# Binder replacements against a Frigoribacterium polyketide cyclase

The target was a polyketide cyclase from an unclassified Frigoribacterium.

Target sequence: MPLQPVQRNLDLTTSLPPHEVAGRVADFLHELTHRPTTTARTGIVKAGSRLAYRIVGGVMNAGKKRLPMIVSWSITENGSGSGIHLEMKSDEGTYGFATRWHYQAYEQRFTQLERNLQSRFA

Starting binder: QKLTYDELMDELFDAVMEIEDEFIEEFGEPDARLEILDYKDGKVQYKFEWAGGSEEAQEYLENFFRNFFKEKLQ

Modelled complex:
């Protein structure tokens, strides 16, 4: 049976206007993907690599975060500020070598990324 | 110029990412694993395990890894 995806949902509110929020989310996404990003108020990106994860990722040291994931976000205007909804979902696909420690790796990585994103609005 | 293990693995990851989209479009998603058994004296010993996918895809990746290590450790 295929393993269930790991998912993390995050909802934030801030007094910042939506265009400034979009910039900070773009910075977060750039650091995550190592690619040019967008200041769109909603979107979806992929990070990491399924192929590399399946072949190399499980044997790499803990300091190398190449876990494949899909990240989606939406930014809404609410009164004099903004709301941010962000979802992170594992993207390893069907993988015969997956184990329970891979679930722990995703949980740790998502917690780190959640804290990182939150810190950009503190 | 001698690569450390971490530098070699970073370059391997980048090389795999470069071929990923075209590989998956042509062959689909494989079920495979590369294990590095030893790395010293400028030589790598590795094990490539194949659990699912076409024989063409397996051959492609085996050649890809052989060529990658030949070029990086030459």
């Amino acid at each position: 049976m295929p393993l269930q995806p790991v998912q993390r949902n995050l909802d934030l509110t801030t007094s910042l206007p939506p265009h400034e929020v979009a910039g900070r989310v773009a910075d977060f996404l750039h650091e995550l993907t190592h690619r040019p990003t967008t200041t769109a108020r909603t979107g979806i990106v992929k990070a990491g690599s399924r192929l590399a994860y399946r072949i190399v990722g499980g044997v790499m040291n803990a300091g190398k975060k190449r876990l494949p994931m899909i990240v989606s976000w939406s930014i809404t205007e609410n009164g004099s500020g903004s709301g941010i909804h962000l979802e992170m979902k594992s993207d390893e696909g069907t993988y015969g070598f997956a184990t329970r420690w891979h679930y722990q790796a995703y949980e740790q990585r998502f917690t780190q990324l959640e804290r990182n994103l939150q810190s950009r609005f503190a | 110029q001698k690569l450390t293990y971490d530098e070699l693995m970073d370059e391997l990851f980048d090389a795999v990412m470069e071929i990923e989209d075209e590989f998956i479009e042509e062959f689909g998603e494989p079920d495979a694993r590369l294990e590095i058994l030893d790395y010293k004296d400028g030589k790598v010993q590795y094990k490539f395990e194949w659990a699912g996918g076409s024989e063409e895809a397996q051959e492609y990746l085996e050649n890809f890894f052989r060529n990658f290590f030949k070029e990086k450790l030459q």

All structures and binding effects were model predictions, and experiments might show something different.

## D6R/V16R/A32N

D6R/V16R put two arginines in the binder's first helix, and A32N made its first strand more polar. The starting binder had no reliable placement from which to read contacts. Computed binding went down, with placement still uncertain, so the start remained the current lead.

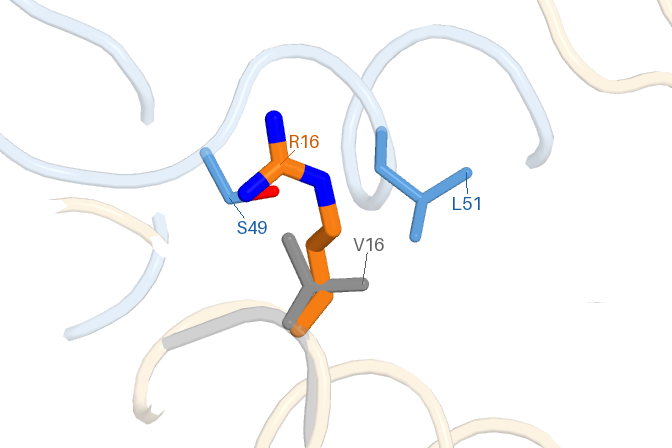
V16R near target Ser49 and Leu51, with binders superimposed, the old side chain gray, the new one orange and target residues blue. The close-ups each come from a single predicted structure, whose polar contacts are dashed; the description keeps to bonds found in a majority of the models.

## M9S/E29K/A32N/E49D

These replacements spanned the first helix, the following loop and both strands, at positions without established contacts. The design underperformed the start in silico. It also lacked a dependable placement, leaving the cause unknown.

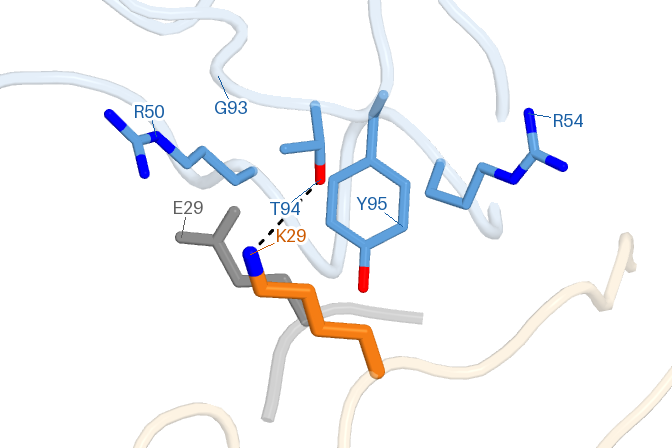
E29K with target Arg50, Arg54 and Tyr95.

## P30Y/D31H

P30Y/D31H introduced aromatic rings where the binder's loop entered the first strand, again without known partners. Computed binding fell below that of the start, and no clear interface emerged to explain why.

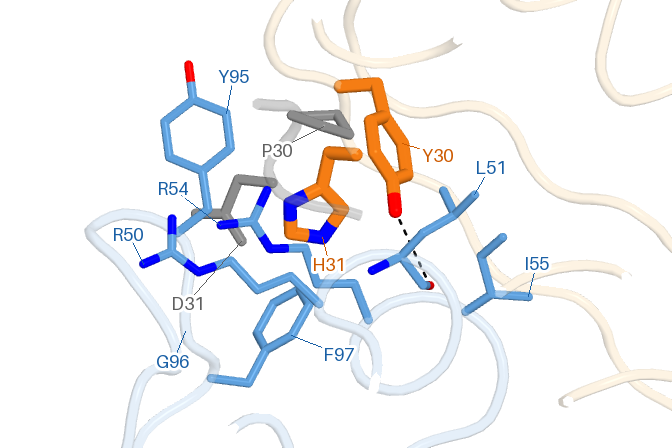
P30Y/D31H beside target Arg54, Ile55, Tyr95 and Phe97.

## V16L/E20D/P30V

V16L enlarged a hydrophobic side chain in the first helix, E20D shortened a nearby acid, and P30V removed a loop proline. None had defined contacts beforehand. The combination was predicted to stabilize the complex and became the current lead.

The binder now had a defined placement. Its Leu16 rested against target Ala52 and Ile55, while its Asp20 hydrogen-bonded to target Ser49 and touched Leu51. The backbone of binder Val30 hydrogen-bonded to target Arg54. Hydrophobic packing flanked by directional bonds probably anchored the binder, although no replacement was isolated.

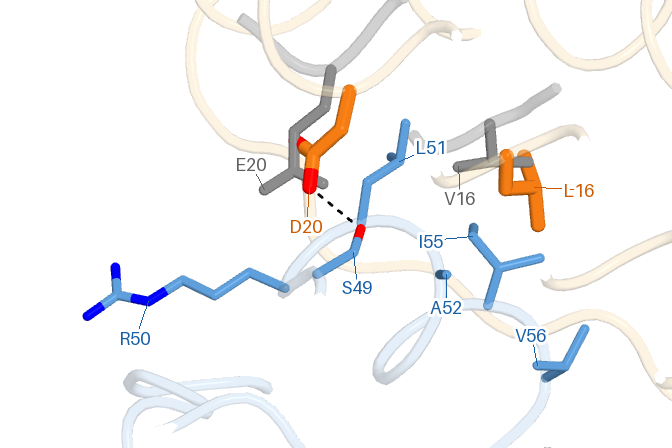
E20D and V16L with target Ser49, Leu51, Ala52 and Ile55.

## L12W/E29K/F48Y

L12W enlarged a helix residue touching target Val56, and E29K reversed a loop charge paired with target Arg50 and Arg54. F48Y altered a second-strand residue without a steady partner. Computed binding dropped sharply, and placement became uncertain. Repulsion between lysine and the arginines, or crowding by tryptophan, could have been responsible.

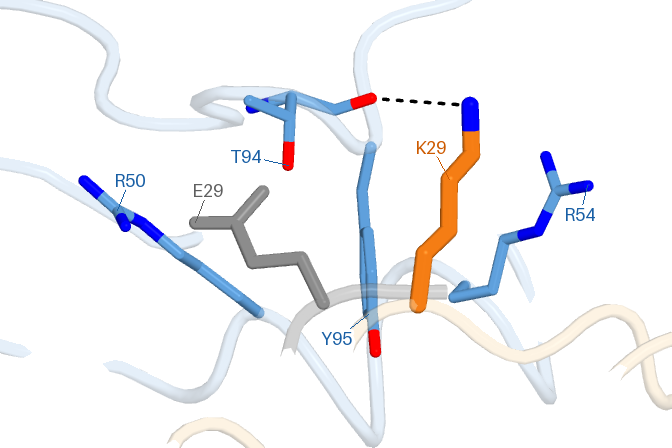
E29K near target Arg50, Arg54, Thr94 and Tyr95.

## F13E/L61R

F13E charged a first-helix position that contacted target Ala52, Tyr53, Val56, Gly63 and Arg66. L61R charged a second-helix position against target Ile55. The pair was predicted to destabilize the complex greatly. No reliable interface remained, plausibly because burying charges against nonpolar surfaces cost them their hydration.

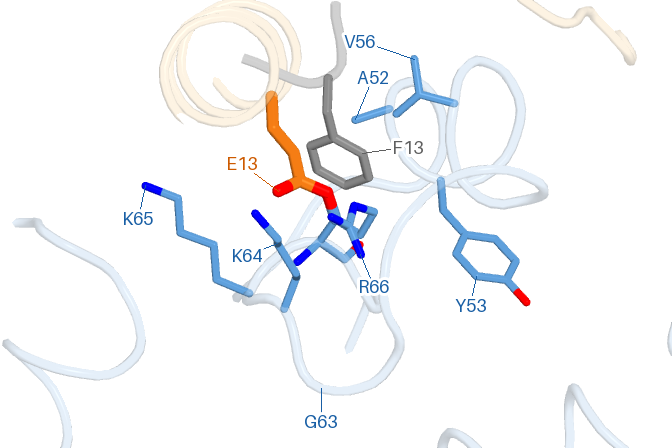
F13E among target Ala52, Tyr53, Val56 and Arg66.

## E29A/V30T

In the loop, E29A removed the acid bridging target Arg50 and Arg54, and V30T altered the residue whose backbone bonded to that same Arg54. The design underperformed the current lead in silico and could not be placed reliably. Lost salt bridges seemed the likelier cause, since threonine retained the same backbone groups.

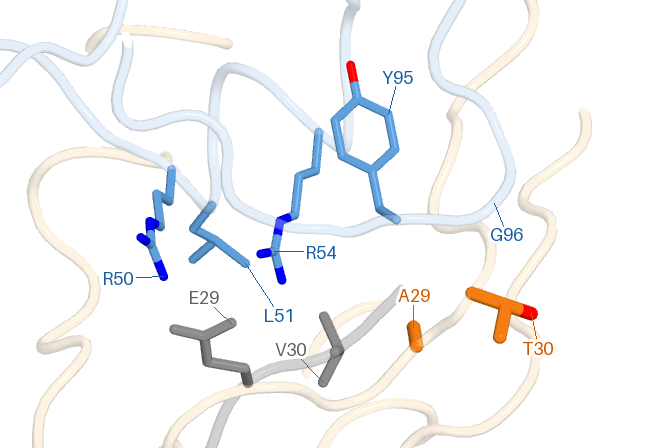
V30T and E29A, with binders superimposed, near target Arg50 and Arg54.

## V30Q/D31N/R33K

This design changed binder Val30, bonded to target Arg54, and two first-strand residues. Binder Asp31 had touched target Tyr95 and Phe97 and hydrogen-bonded to the Gly96 backbone, while binder Arg33 lay against target Phe97. Computed binding declined. Placement became unclear, perhaps because even conservative replacements disturbed the fit to this target loop.

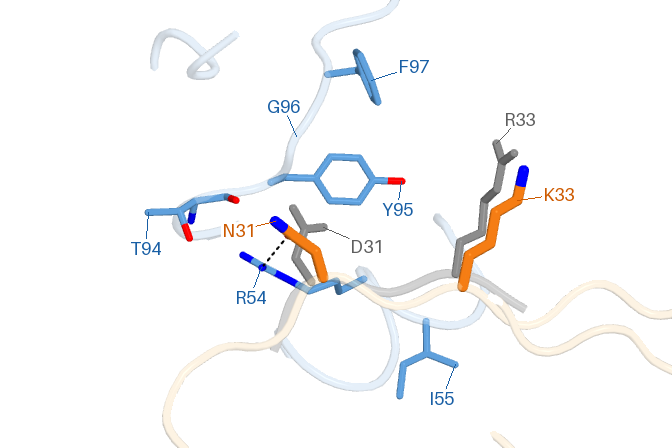
D31N/R33K alongside target Tyr95, Gly96 and Phe97.

## I19Y/D31T

I19Y enlarged a helix residue resting on target Leu51, and D31T replaced the hydrogen-bond partner of target Gly96. The design underperformed badly in silico, with no dependable placement. Tyrosine may have been too bulky, or threonine unable to reproduce the aspartate's bond.

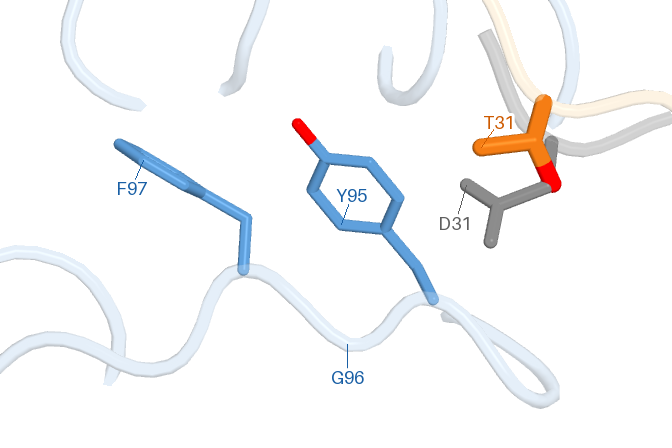
D31T with target Tyr95, Gly96 and Phe97.

## D10G/L16R

In the first helix, D10G removed an acid paired with target Arg66, and L16R replaced the leucine against target Ala52 and Ile55. Computed binding fell steeply, and the interface lost definition. Arginine probably suited that hydrophobic patch poorly, while glycine may have loosened the helix.

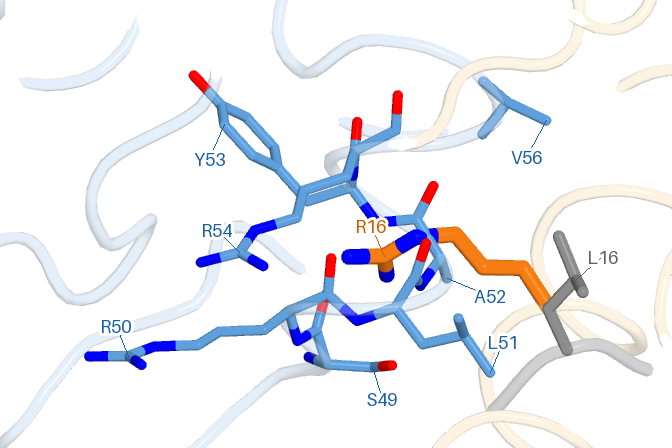
L16R, with binders superimposed, near target Leu51, Ala52 and Val56.

## A32I/R33I/F48V

These replacements put branched hydrophobic residues in the strands. Binder Ala32 had grazed target Arg54, Ile55 and Phe97, binder Arg33 had contacted target Phe97, and binder Phe48 had no steady partner. The set was predicted to destabilize the complex strongly. Placement was unresolved, possibly reflecting crowding at position 32 or a disturbed binder core.

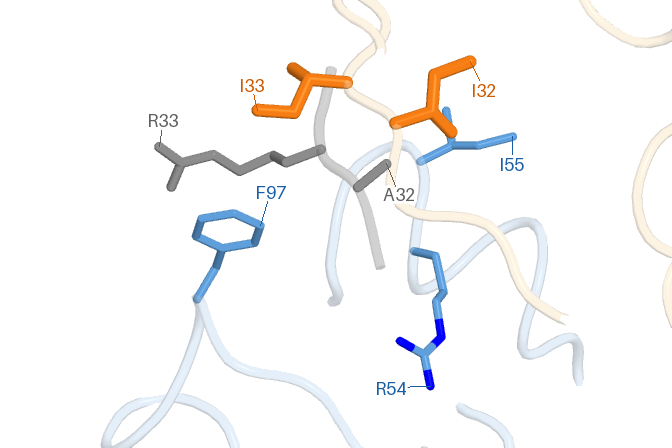
A32I/R33I beside target Arg54, Ile55 and Phe97.

## D6A/L34Y

D6A trimmed a helix residue that brushed target Asn61. L34Y enlarged a strand residue sharing a backbone-to-backbone hydrogen bond with target Ile55. Computed binding went down, and placement became doubtful. That bond required no particular side chain, so any effect of tyrosine on it was presumably indirect.

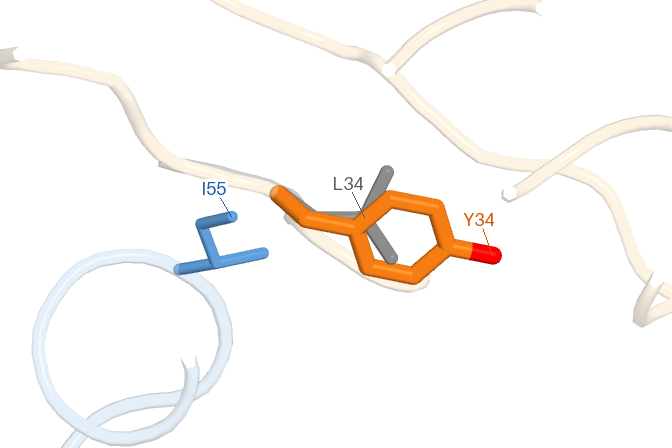
L34Y next to target Ile55.

## F13V/M17A

F13V/M17A shrank two residues a helical turn apart. Binder Phe13 had reached across target Ala52, Tyr53, Val56, Gly63 and Arg66, and binder Met17 had touched target Ser49 and Arg66. Computed binding rose substantially, making this the current lead.

The new valine contacted target Val56, Ala62 and Arg66, and the alanine also met Arg66. Binder Asp20 gained a hydrogen bond to the target's Leu51 backbone, and binder Asp21 a salt bridge to target Arg35. The smaller side chains apparently let the helix seat better, bringing its acids within reach of partners.

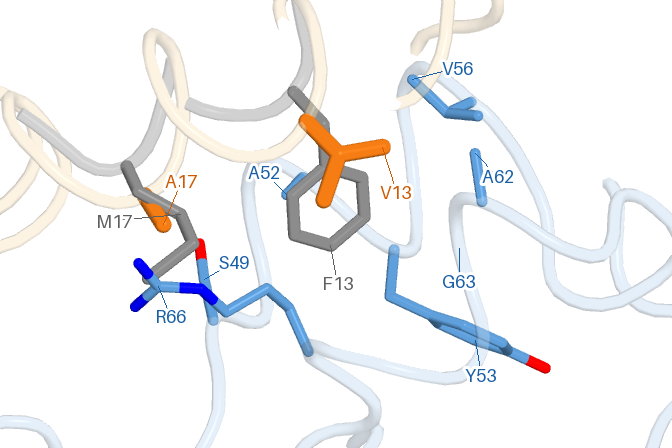
F13V/M17A with target Ser49, Val56, Ala62 and Arg66.

## A32G/E55P/N67D

A32G trimmed a strand residue that lightly touched target Arg54, Ile55, Tyr95 and Phe97. E55P/N67D changed second-helix positions without steady contacts. Computed binding was essentially unchanged, and the current lead was kept. Glycine retained the faint contacts except that with target Phe97, and the other two stayed unengaged, suggesting that little was at stake.

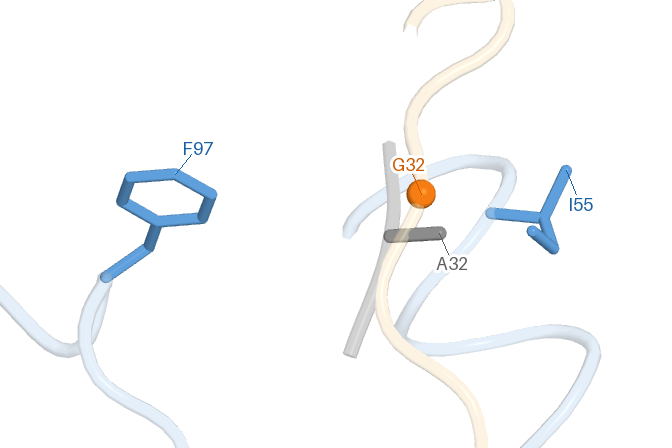
A32G near target Ile55 and Phe97.

## V13A/D31A/A32G/E49I

V13A shortened the helix residue against target Val56, Ala62 and Arg66. In the strands, D31A replaced the partner of target Tyr95 and Gly96, A32G a marginal contact, and E49I a partner of target Phe97. The design underperformed in silico.

Binder Ala13 reached only target Arg66, Ala31 lost the hydrogen bond, and Ile49 disengaged. Binder Leu12, Ala17 and Arg33 also lost packing. These losses apparently outweighed new contacts from binder Asp10 to target Arg66 and from binder Glu29 to target Thr94 and Tyr95.

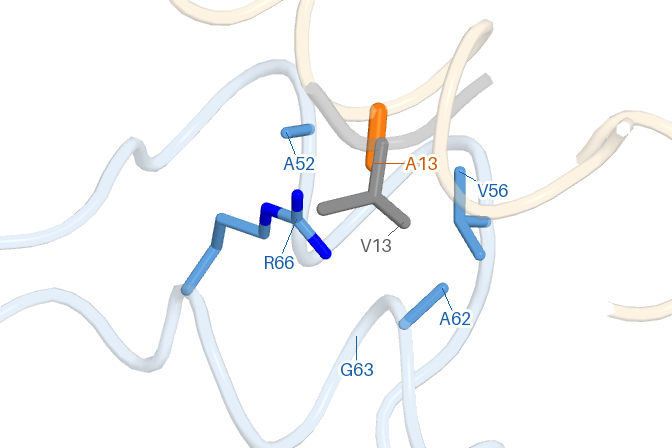
V13A among target Val56, Ala62 and Arg66.

## Y5H/D6Y

Early in the first helix, Y5H replaced a ring lying on target Met60, and D6Y replaced an acid with no steady partner. Computed binding held about level, and the design was not carried forward. Binder His5 lost the contact while binder Tyr6 met target Asn61 and Ala62, possibly an even trade.

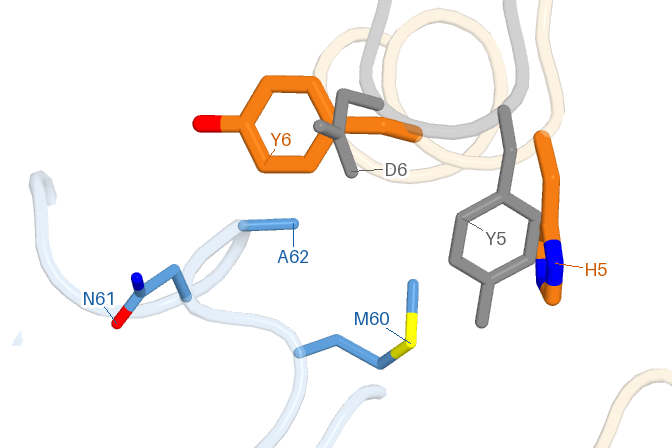
Y5H/D6Y with target Met60, Asn61 and Ala62.

## V30F/D31N/R33S

V30F enlarged the loop residue bonded to target Arg54, while D31N/R33S changed the strand's partners for target Tyr95, Gly96 and Phe97. The replacements were predicted to destabilize the complex markedly.

Binder Phe30 kept the backbone bond and added packing against target Leu51 and Arg54. However, binder Asn31 lacked the bond to target Gly96, and binder positions 33, 49 and 51 all left target Phe97. Release of this target loop probably outweighed the added packing.

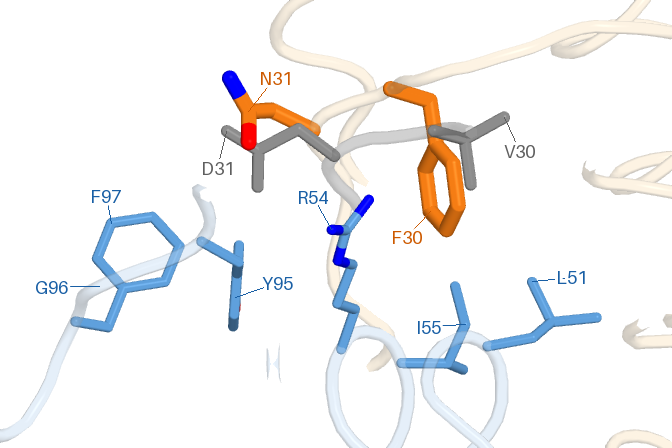
V30F/D31N near target Leu51, Arg54, Tyr95 and Gly96.

## D10S/I36V/Q45E/G52H

D10S replaced a helix acid that by then formed a salt bridge with target Lys65. I36V/Q45E/G52H altered strand positions without steady target contacts. The design outperformed the current lead in silico and succeeded it.

Binder Ser10 hydrogen-bonded to target Lys65 through both backbone and side chain, and binder Met9 gained packing against target Val56. A closer helix fit was plausible, although the strand replacements, still unengaged, might have helped indirectly.

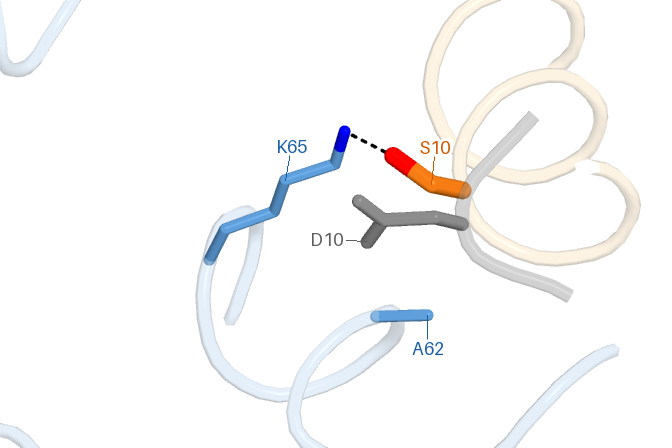
D10S beside target Ala62 and Lys65.

## L16I/D21N/E29D/L34M

L16I reshaped the helix residue against target Leu51, Ala52 and Ile55, and D21N neutralized the partner of target Arg35. E29D shortened the loop acid bridging target Arg50 and Arg54, and L34M changed the strand residue bonded to target Ile55. Computed binding decreased.

Binder Ile16 and Met34 preserved their contacts, but the salt bridges to target Arg35 and Arg50 disappeared. Binder Met9 and Leu12 left target Val56, and binder Val13 left target Lys65. Weaker charge pairing and helix packing probably outweighed a new contact between binder Leu61 and target Ile55.

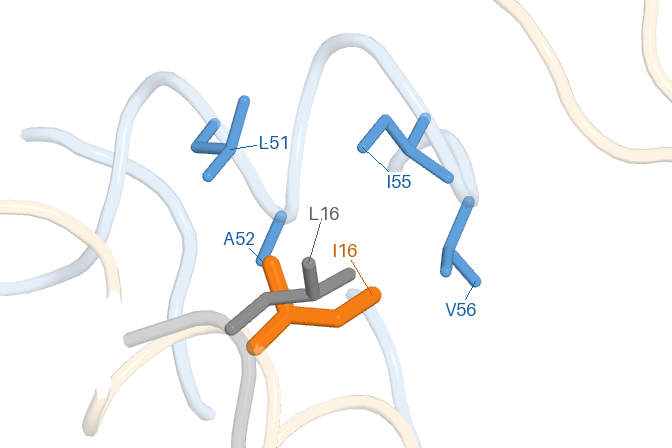
L16I with target Leu51, Ala52, Ile55 and Val56.

## The final design and the target's preferences

The best design combined V16L/E20D/P30V, F13V/M17A and D10S/I36V/Q45E/G52H. It far outperformed the start in silico and had a confidently predicted interface.

Final binder: QKLTYDELMSELVDALAEIDDEFIEEFGEVDARLEVLDYKDGKVEYKFEWAHGSEEAQEYLENFFRNFFKEKLQ

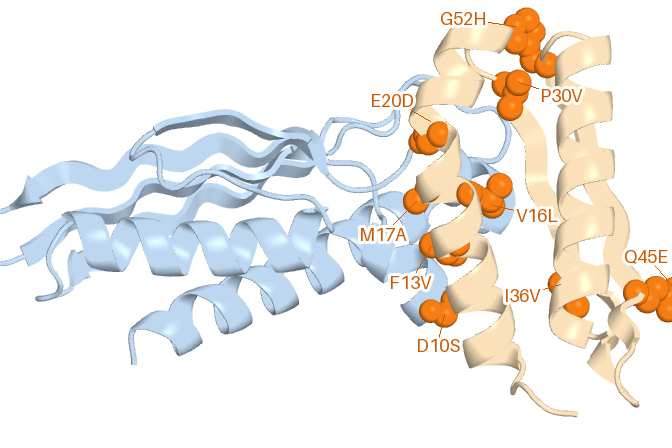
The final complex, with the target pale blue, the binder pale orange and side chains differing from the start as orange spheres.

The predictions favored a hydrophobic binder face over target Leu51, Ala52, Ile55 and Val56, built from Met9, Leu12, Val13, Leu16, Ile19 and Phe23 with support from Phe48 and Phe65. Compact residues suited the helix near target Lys65 and Arg66: serine at binder position 10, valine at 13 and alanine at 17.

Around that face they favored acids, pairing binder Asp14 with target Lys65 and Arg66, binder Asp21 with target Arg35, and binder Glu29 with target Arg50 and Arg54. Binder Asp20 and Asp31 supplied hydrogen bonds, as did the backbones at 30 and 34, while binder Arg33, Glu49 and Ala51 covered target Phe97.

The predictions disfavored designs that charged the hydrophobic face, put large rings at binder positions 12, 19 or 34, or replaced binder Glu29, Asp31 or Arg33. Because replacements always came in groups, these preferences for individual positions remained inferences.